The target is mammalian ependymin-related protein 1, from Bdelloidea.

Target sequence: MFIVALLCLVGIAVAQQPHPCTSPPQWEGRIFDSNEKQHDTVRGKISYDATYHRTRIIEDIEVGDDEYVFDILSLFDSGLEFVYDLKAHNCTRRPITEPWRDFGIAQNARSYGEAYIGSSSFPDAGVLITIWGGNFTIPSVNVTLSYISTWTYKGCLPVSRTVYSDTYGNDVLSIYDVTVGISDPNVFIPRRECLTAEEYAMRQALFGTPSKKN

Starting nanobody, numbered sequentially rather than by an antibody scheme: DVQLVESGGGLVQPGGSLRLSCAASGRTSYIRAYGWFRQAPGKAREFVVAIVNDVTIKDAVSLEGRFTISRDNAKNTVYLQINSLRPEDTAVYYCASTTRRFSYNIDQPDYYDYWGQGTLVTVSS

Backbone model:
Amino acid sequence: MFIVALLCLVGIAVAQQPHPCTSPPQWEGRIFDSNEKQHDTVRGKISYDATYHRTRIIEDIEVGDDEYVFDILSLFDSGLEFVYDLKAHNCTRRPITEPWRDFGIAQNARSYGEAYIGSSSFPDAGVLITIWGGNFTIPSVNVTLSYISTWTYKGCLPVSRTVYSDTYGNDVLSIYDVTVGISDPNVFIPRRECLTAEEYAMRQALFGTPSKKN
Amino acid sequence: DVQLVESGGGLVQPGGSLRLSCAASGRTSYIRAYGWFRQAPGKAREFVVAIVNDVTIKDAVSLEGRFTISRDNAKNTVYLQINSLRPEDTAVYYCASTTRRFSYNIDQPDYYDYWGQGTLVTVSS
């Protein structure tokens, strides 16, 4: 009697909790991000590359009645970020001083288990996800933020993240149309407008003229 | 694009108060956040306080609530009110601004695209 009950508890204890994971090293996708308190809405496309520590984000930002369209190329190994304003046709170059961090589920995140988006009742009606929560603190101001994030069980693809803050407002991020890999690695080449004349001339001398719309 | 000019620095007594101003000019309608930083001699630049859009952010914990930011959009001006001044508050104070989308990195200098030249605050010992 007692041994059988103990074996049942041990069997249940072997139940598989999901483990923290990181996204695929290379992926592309679209985002929708909003913060009601900040009055902003963002729609964008992301190219993410943890192999070479680089991202490109093309985003359409609505803040109240204003709209901004930016093309942001971040090259962490070079320590440079290029911000191209597609409406004003100018480029800002700025340093990156923070280290690269892989995008993923924090090792200290709490698991809230597995669920389906959509239905598990018949084939291809849903997607199995993992649900995570945690906190992080901005030490300089001692503001603690809580979050919930969801990821596909298979492949650790990002699905959503909500960050809760009375101070900053709630940030709601959806990630969709995710594909693994980088379809065109030229997406990580800076726009001509972001290069000095010397840099552009050096690229032309080394690699030729590959693009007509960069 | 955006120019920032701080003013209001000077010599003050311990326990006193001071208000710094930061006048913004240029493409000011795009400014999403203002921050105040300070740099004491021989020290790294330190976050003081920020305002994001119109949401006031609490000052750095080490400053114990003595620093308050406010914004006057009609004048394109941001203020830093400093109360209960101490000798360790002696520093060059910098105004910074950004047009970037909101980020939780508001205490990081990298979040800010435009910087003033600074104004010196000296607290007598």

All structures and binding outcomes here are computed predictions, not measurements.

Evaluation of p.Asp107Arg places its predicted binding far below that of the starting nanobody, which remains the running best. In the binder's CDR3 loop, Asp107 lies against the target's Ser140 and hydrogen-bonds to it. Arginine is longer and oppositely charged, and may not fit here, but the candidate has no reliable pose from which to tell.

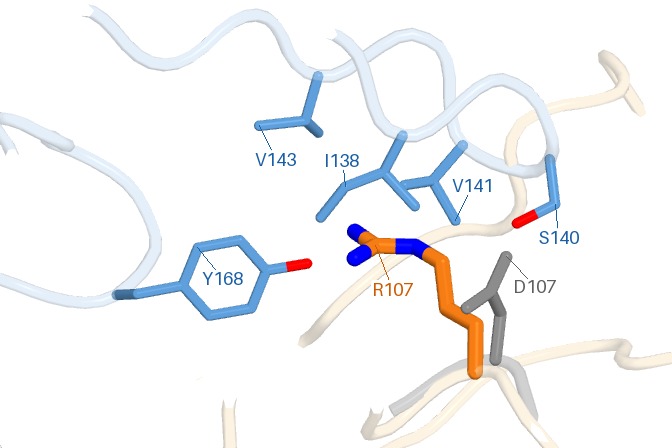
The p.Asp107Arg variant is laid onto the earlier pose near target Ser140 and Val141, with the old side chain gray, the new one orange and target residues blue. Dashes in these pictures mark polar contacts in a single prediction; the text goes by what most predictions agree on, which may be fewer bonds.

Compared with the running best, p.Asp113Trp is predicted to bind far better, and it is carried forward. This CDR3 position gives up a salt bridge with the target's Arg94 and instead rests against target Phe70, Ile72, Val83 and Arg94. The broad indole ring probably covers a nonpolar patch that aspartate could not use, more than repaying the lost charge pair.

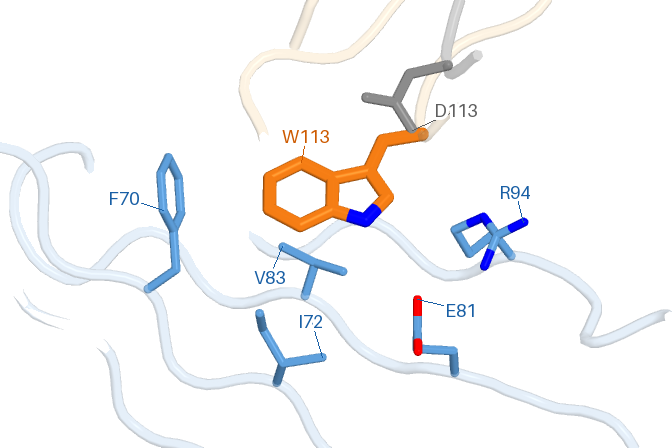
The change p.Asp113Trp is shown with target Phe70, Ile72, Val83 and Arg94.

For the p.Tyr30Ile variant, predicted binding deteriorates sharply, so the change is dropped. Tyr30, in CDR1, leans on the target's Tyr68. Isoleucine keeps that contact and adds target Ile61 and a backbone hydrogen bond to Tyr68, but the pose shifts and CDR2 loses interactions with target Gln38 and Tyr168. The local gains seem to come at the expense of the overall fit.

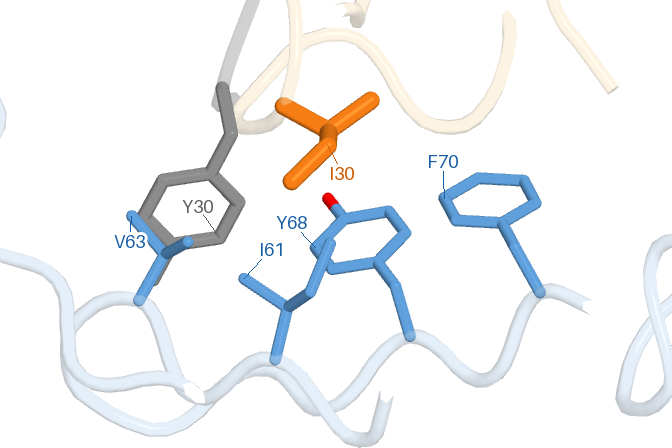
The change p.Tyr30Ile is shown near target Ile61 and Tyr68, with the old binder laid onto the new pose.

With p.Asp110Asn, the binder is expected to hold the target about as tightly as the running best, which stays in place. Asp110, in CDR3, forms a salt bridge with target Arg94 and hydrogen bonds with Thr97 and the backbone of Glu98. Asparagine loses the salt bridge and the Thr97 bonds, but keeps a backbone bond to Arg94 and hydrogen-bonds to Glu98. The negative charge therefore appears dispensable.

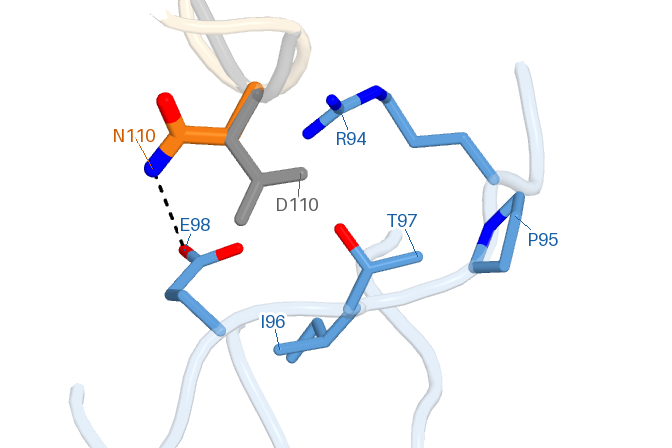
The change p.Asp110Asn is shown beside the target stretch from Arg94 to Glu98.

As far as predicted binding goes, the combination of p.Arg32Glu, p.Asp107Asn and p.Asp110Gln is highly detrimental, and it is discarded. In CDR1, Glu32 forfeits arginine's salt bridge with target Asp40, where a second negative charge would be unwelcome. Asn107 still bonds to target Ser140, while Gln110 loses the salt bridge with target Arg94 and the bonds to Thr97 and Glu98. The pose shifts, and no single change can be assigned the blame.

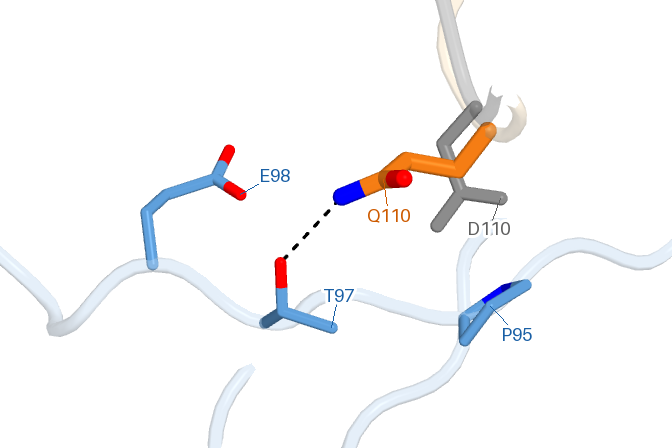
The change p.Asp110Gln is shown near target Pro95, Thr97 and Glu98, with the old binder laid onto the new pose.

The binder bearing p.Arg101Tyr performs much like the running best in the prediction and is not adopted. The binder's Arg101, in CDR3, forms salt bridges with target Asp33 and Glu59. Tyrosine loses both but preserves contact with target Val42, Glu59 and Ile61, suggesting that a large side chain can serve here without a charge.

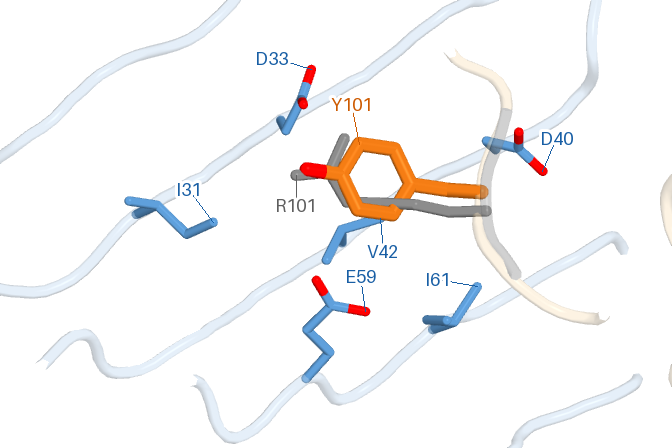
The change p.Arg101Tyr is shown with target Asp33, Val42, Glu59 and Ile61.

Evaluation of p.Asp107Arg, now alongside Trp113, puts its predicted binding far below the running best, and it is set aside. The aspartate it replaces touches target Ile138 and hydrogen-bonds to Ser140, including its backbone. Again no dependable pose emerges, so tryptophan at 113 does not appear to rescue this change.

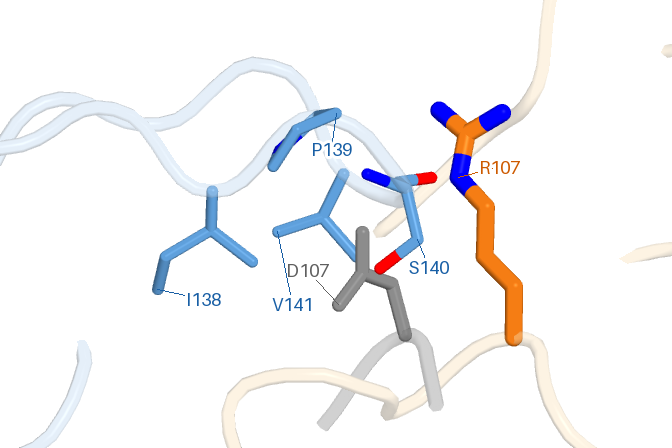
The change p.Asp107Arg is shown beside the target loop from Ile138 to Val141.

Against the running best, the pair p.Arg27Ser and p.Ser29Gly is computed to bind better, and both CDR1 changes are kept. Ser27 surrenders arginine's salt bridge with target Asp85 and only grazes Ala88 and Asn90. Gly29 brushes target Tyr68, where serine had no stable contact. Meanwhile the binder's Tyr30 gains target Val63, and its Thr99 gains Phe70. Smaller residues may let the loop settle more comfortably, though their separate effects are unknown.

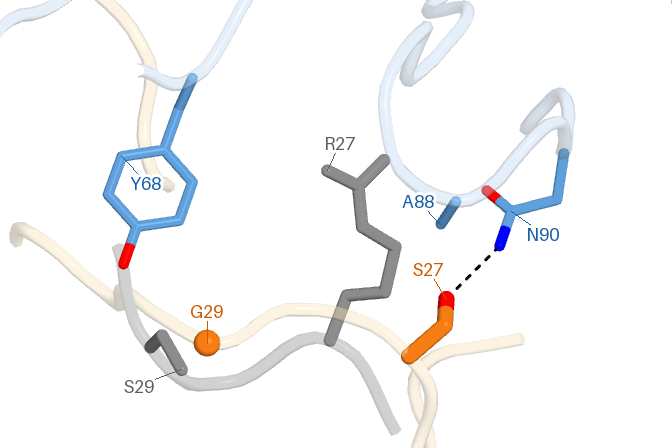
The changes p.Arg27Ser and p.Ser29Gly are shown near target Tyr68, Ala88 and Asn90, with the old binder laid onto the new pose.

For the variant with p.Val55Ile and p.Asp110Glu, modelled binding is essentially unchanged, and neither is retained. In CDR2, the larger Ile55 turns a glancing contact with target Lys37 into a firmer one. Glu110 loses aspartate's bonds to target Arg94 and Thr97 and remains near the like-charged Glu98. The effects could offset each other, or both could be small.

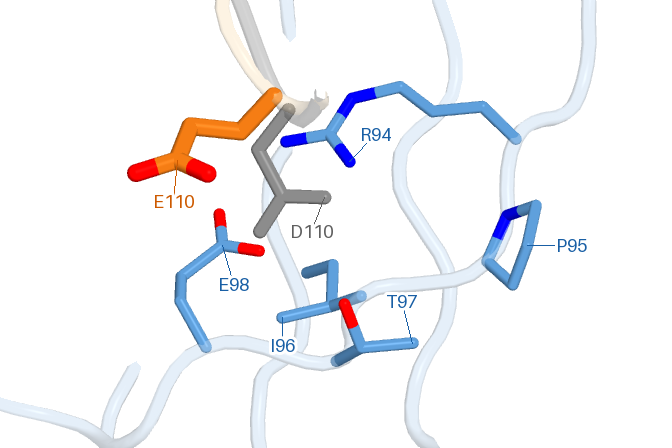
The change p.Asp110Glu is shown with target Arg94, Thr97 and Glu98.

With p.Val52Tyr, p.Gln108Lys and p.Tyr112Phe together, the binder is predicted to grip the target more tightly and becomes the running best. Tyr52, in CDR2, only skims target Gln38 and Tyr168. In CDR3, Lys108 lightly meets target Glu98 and Ser140, and Phe112 keeps tyrosine's backbone bond to Arg94. Elsewhere, the binder's Tyr30 gains a hydrogen bond to target Asp40 and contact with Ile61. Lysine may complement Glu98 electrostatically, but these faint direct contacts do not explain the gain or single out one change.

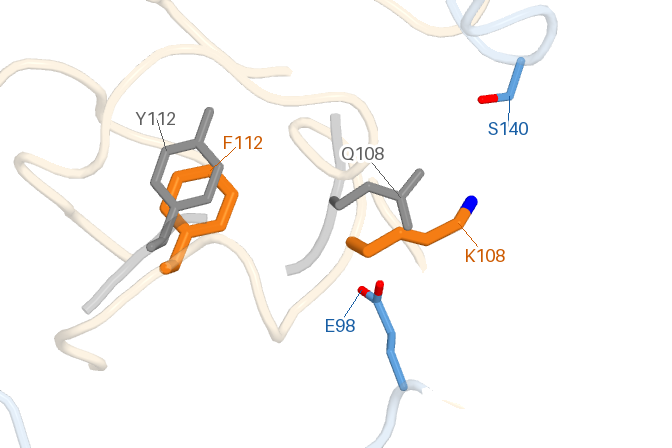
The changes p.Tyr112Phe and p.Gln108Lys are shown with target Glu98 and Ser140.

In terms of predicted binding, p.Tyr30Leu with p.Phe112Tyr is strongly detrimental, and the running best stands. Leucine lacks the hydroxyl that bonded to target Asp40, and it also loses Ile61 and Val63, keeping only Tyr68 in a shifted pose. The restored Tyr112 makes the same backbone bond to target Arg94. Position 30 is the likelier cause, given the earlier isoleucine result, though this pair does not isolate it.

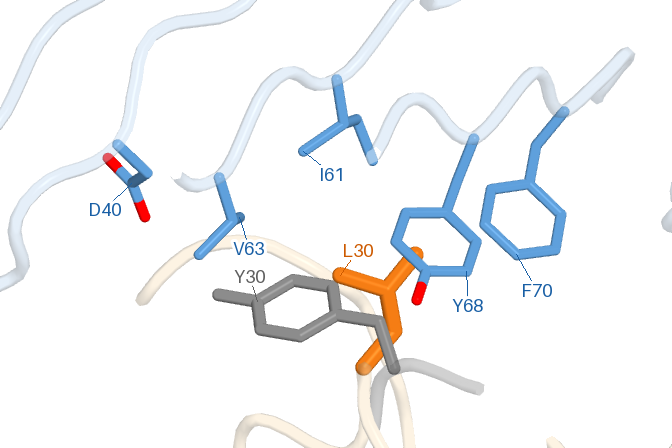
The change p.Tyr30Leu is shown with target Asp40, Ile61, Val63 and Tyr68.

The binder bearing p.Ser103Asn and p.Asp110Tyr falls far short of the running best in the prediction and is rejected. In CDR3, Asn103 loses serine's light contact with target Phe136 and Ile138. Tyr110 keeps the backbone bond to target Arg94 and touches Glu98, but gives up the salt bridge and the Thr97 bonds, and the pose moves. Glutamate lost those bonds without evident harm, so the ring's bulk or the change at 103 may matter more.

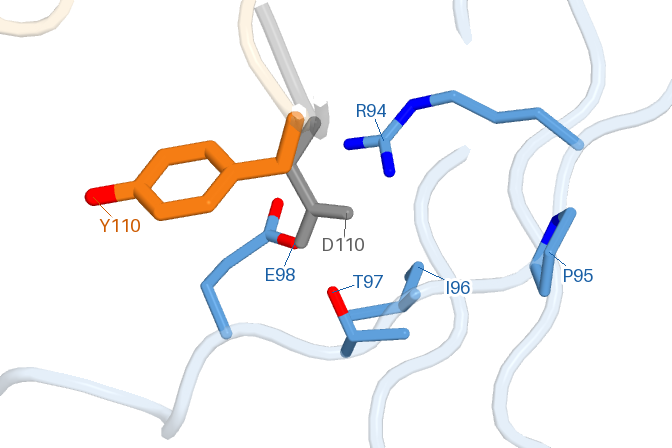
The change p.Asp110Tyr is shown beside target Arg94, Thr97 and Glu98.

Evaluation of p.Lys108Val ranks its predicted binding far below the running best, so lysine stays. Valine sits against target Glu98, which lysine only brushed, but the pose shifts and the binder's Tyr30 loses target Asp40, Ile61 and Val63. A short, branched, nonpolar side chain may suit this acidic neighbor less well than a flexible polar one such as lysine or the original glutamine.

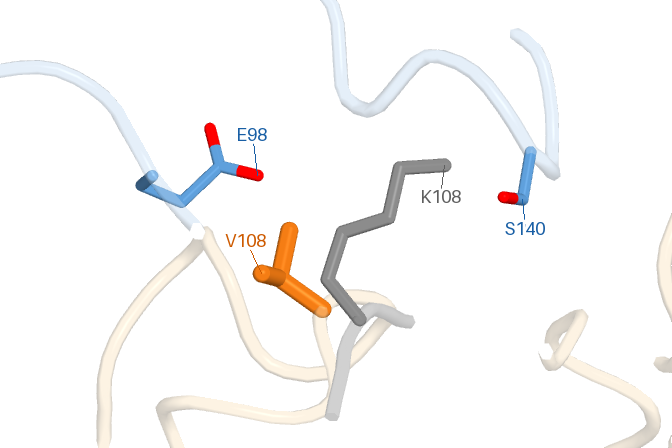
The change p.Lys108Val is shown with target Glu98 and Ser140.

Relative to the running best, p.Ile57Leu with p.Asp107Trp is computed to bind far worse, and neither is kept. In CDR2, Leu57 retains target Tyr168 but loses Val141. Trp107 trades the hydrogen bond to target Ser140 for contacts with Ile138 and Pro139, and the pose shifts. Together with the arginine candidates, this suggests that bulk is poorly accommodated at 107, although Leu57 may contribute.

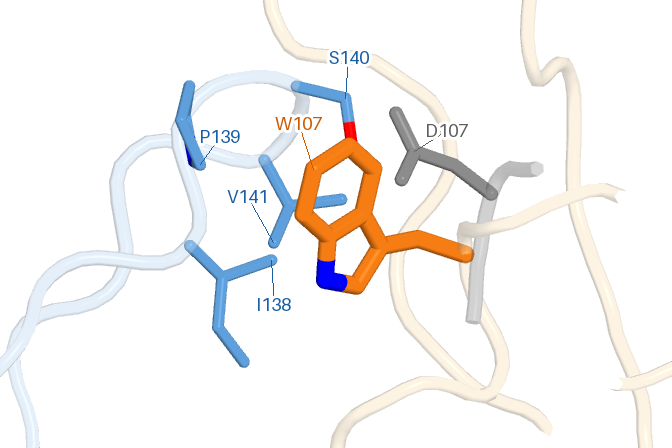
The change p.Asp107Trp is shown with target Ile138, Pro139, Ser140 and Val141.

For the variant with p.Tyr30Met and p.Ile106Pro, predicted binding deteriorates greatly, and both are dropped. Methionine keeps target Val63 and Tyr68 but loses Ile61 and the hydrogen bond to Asp40. Pro106 lies more firmly against target Ile138 than isoleucine did, yet it may constrain the CDR3 backbone. The pose shifts, and either change could be responsible.

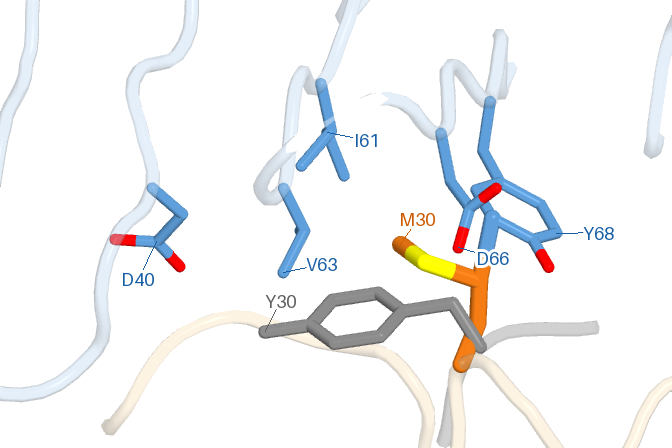
The change p.Tyr30Met is shown with target Asp40, Ile61, Val63 and Tyr68.

The best design overall carries p.Arg27Ser, p.Ser29Gly, p.Val52Tyr, p.Gln108Lys, p.Tyr112Phe and p.Asp113Trp. It has a confidently modelled interface and is predicted to bind far better than the starting nanobody.

Its sequence is: DVQLVESGGGLVQPGGSLRLSCAASGSTGYIRAYGWFRQAPGKAREFVVAIYNDVTIKDAVSLEGRFTISRDNAKNTVYLQINSLRPEDTAVYYCASTTRRFSYNIDKPDYFWYWGQGTLVTVSS

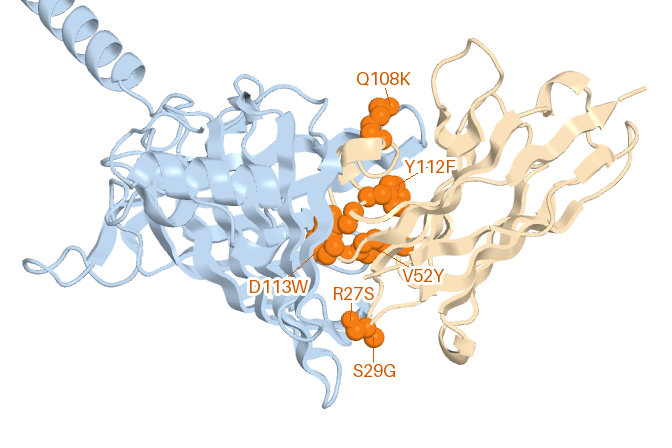
The whole final complex is shown with the target pale blue, the binder pale orange and side chains that differ from the start as orange spheres.

Against this target, the predictions favor tryptophan at binder position 113, covering target Phe70, Ile72 and Val83; this is the only gain traced to a single change. They favor tyrosine at 30, whose ring meets target Ile61, Val63 and Tyr68 while its hydroxyl reaches Asp40. Aspartate at 107, bonded to target Ser140, and lysine at 108, near Glu98, are also worth keeping. Small residues at 27 and 29 help as a pair, while Tyr52 and Phe112 are supported only together with Lys108.

The binder's Arg32, Arg100 and Arg101 pair with the target's acidic residues, though tyrosine serves about as well at 101. Position 110 accepts aspartate, asparagine or, alongside Ile55, glutamate. The predictions argue against arginine at 107, isoleucine at 30 and valine at 108. With less certainty, because other changes accompanied them, they also disfavor leucine or methionine at 30, glutamate at 32, asparagine or tryptophan at 107, and glutamine or tyrosine at 110.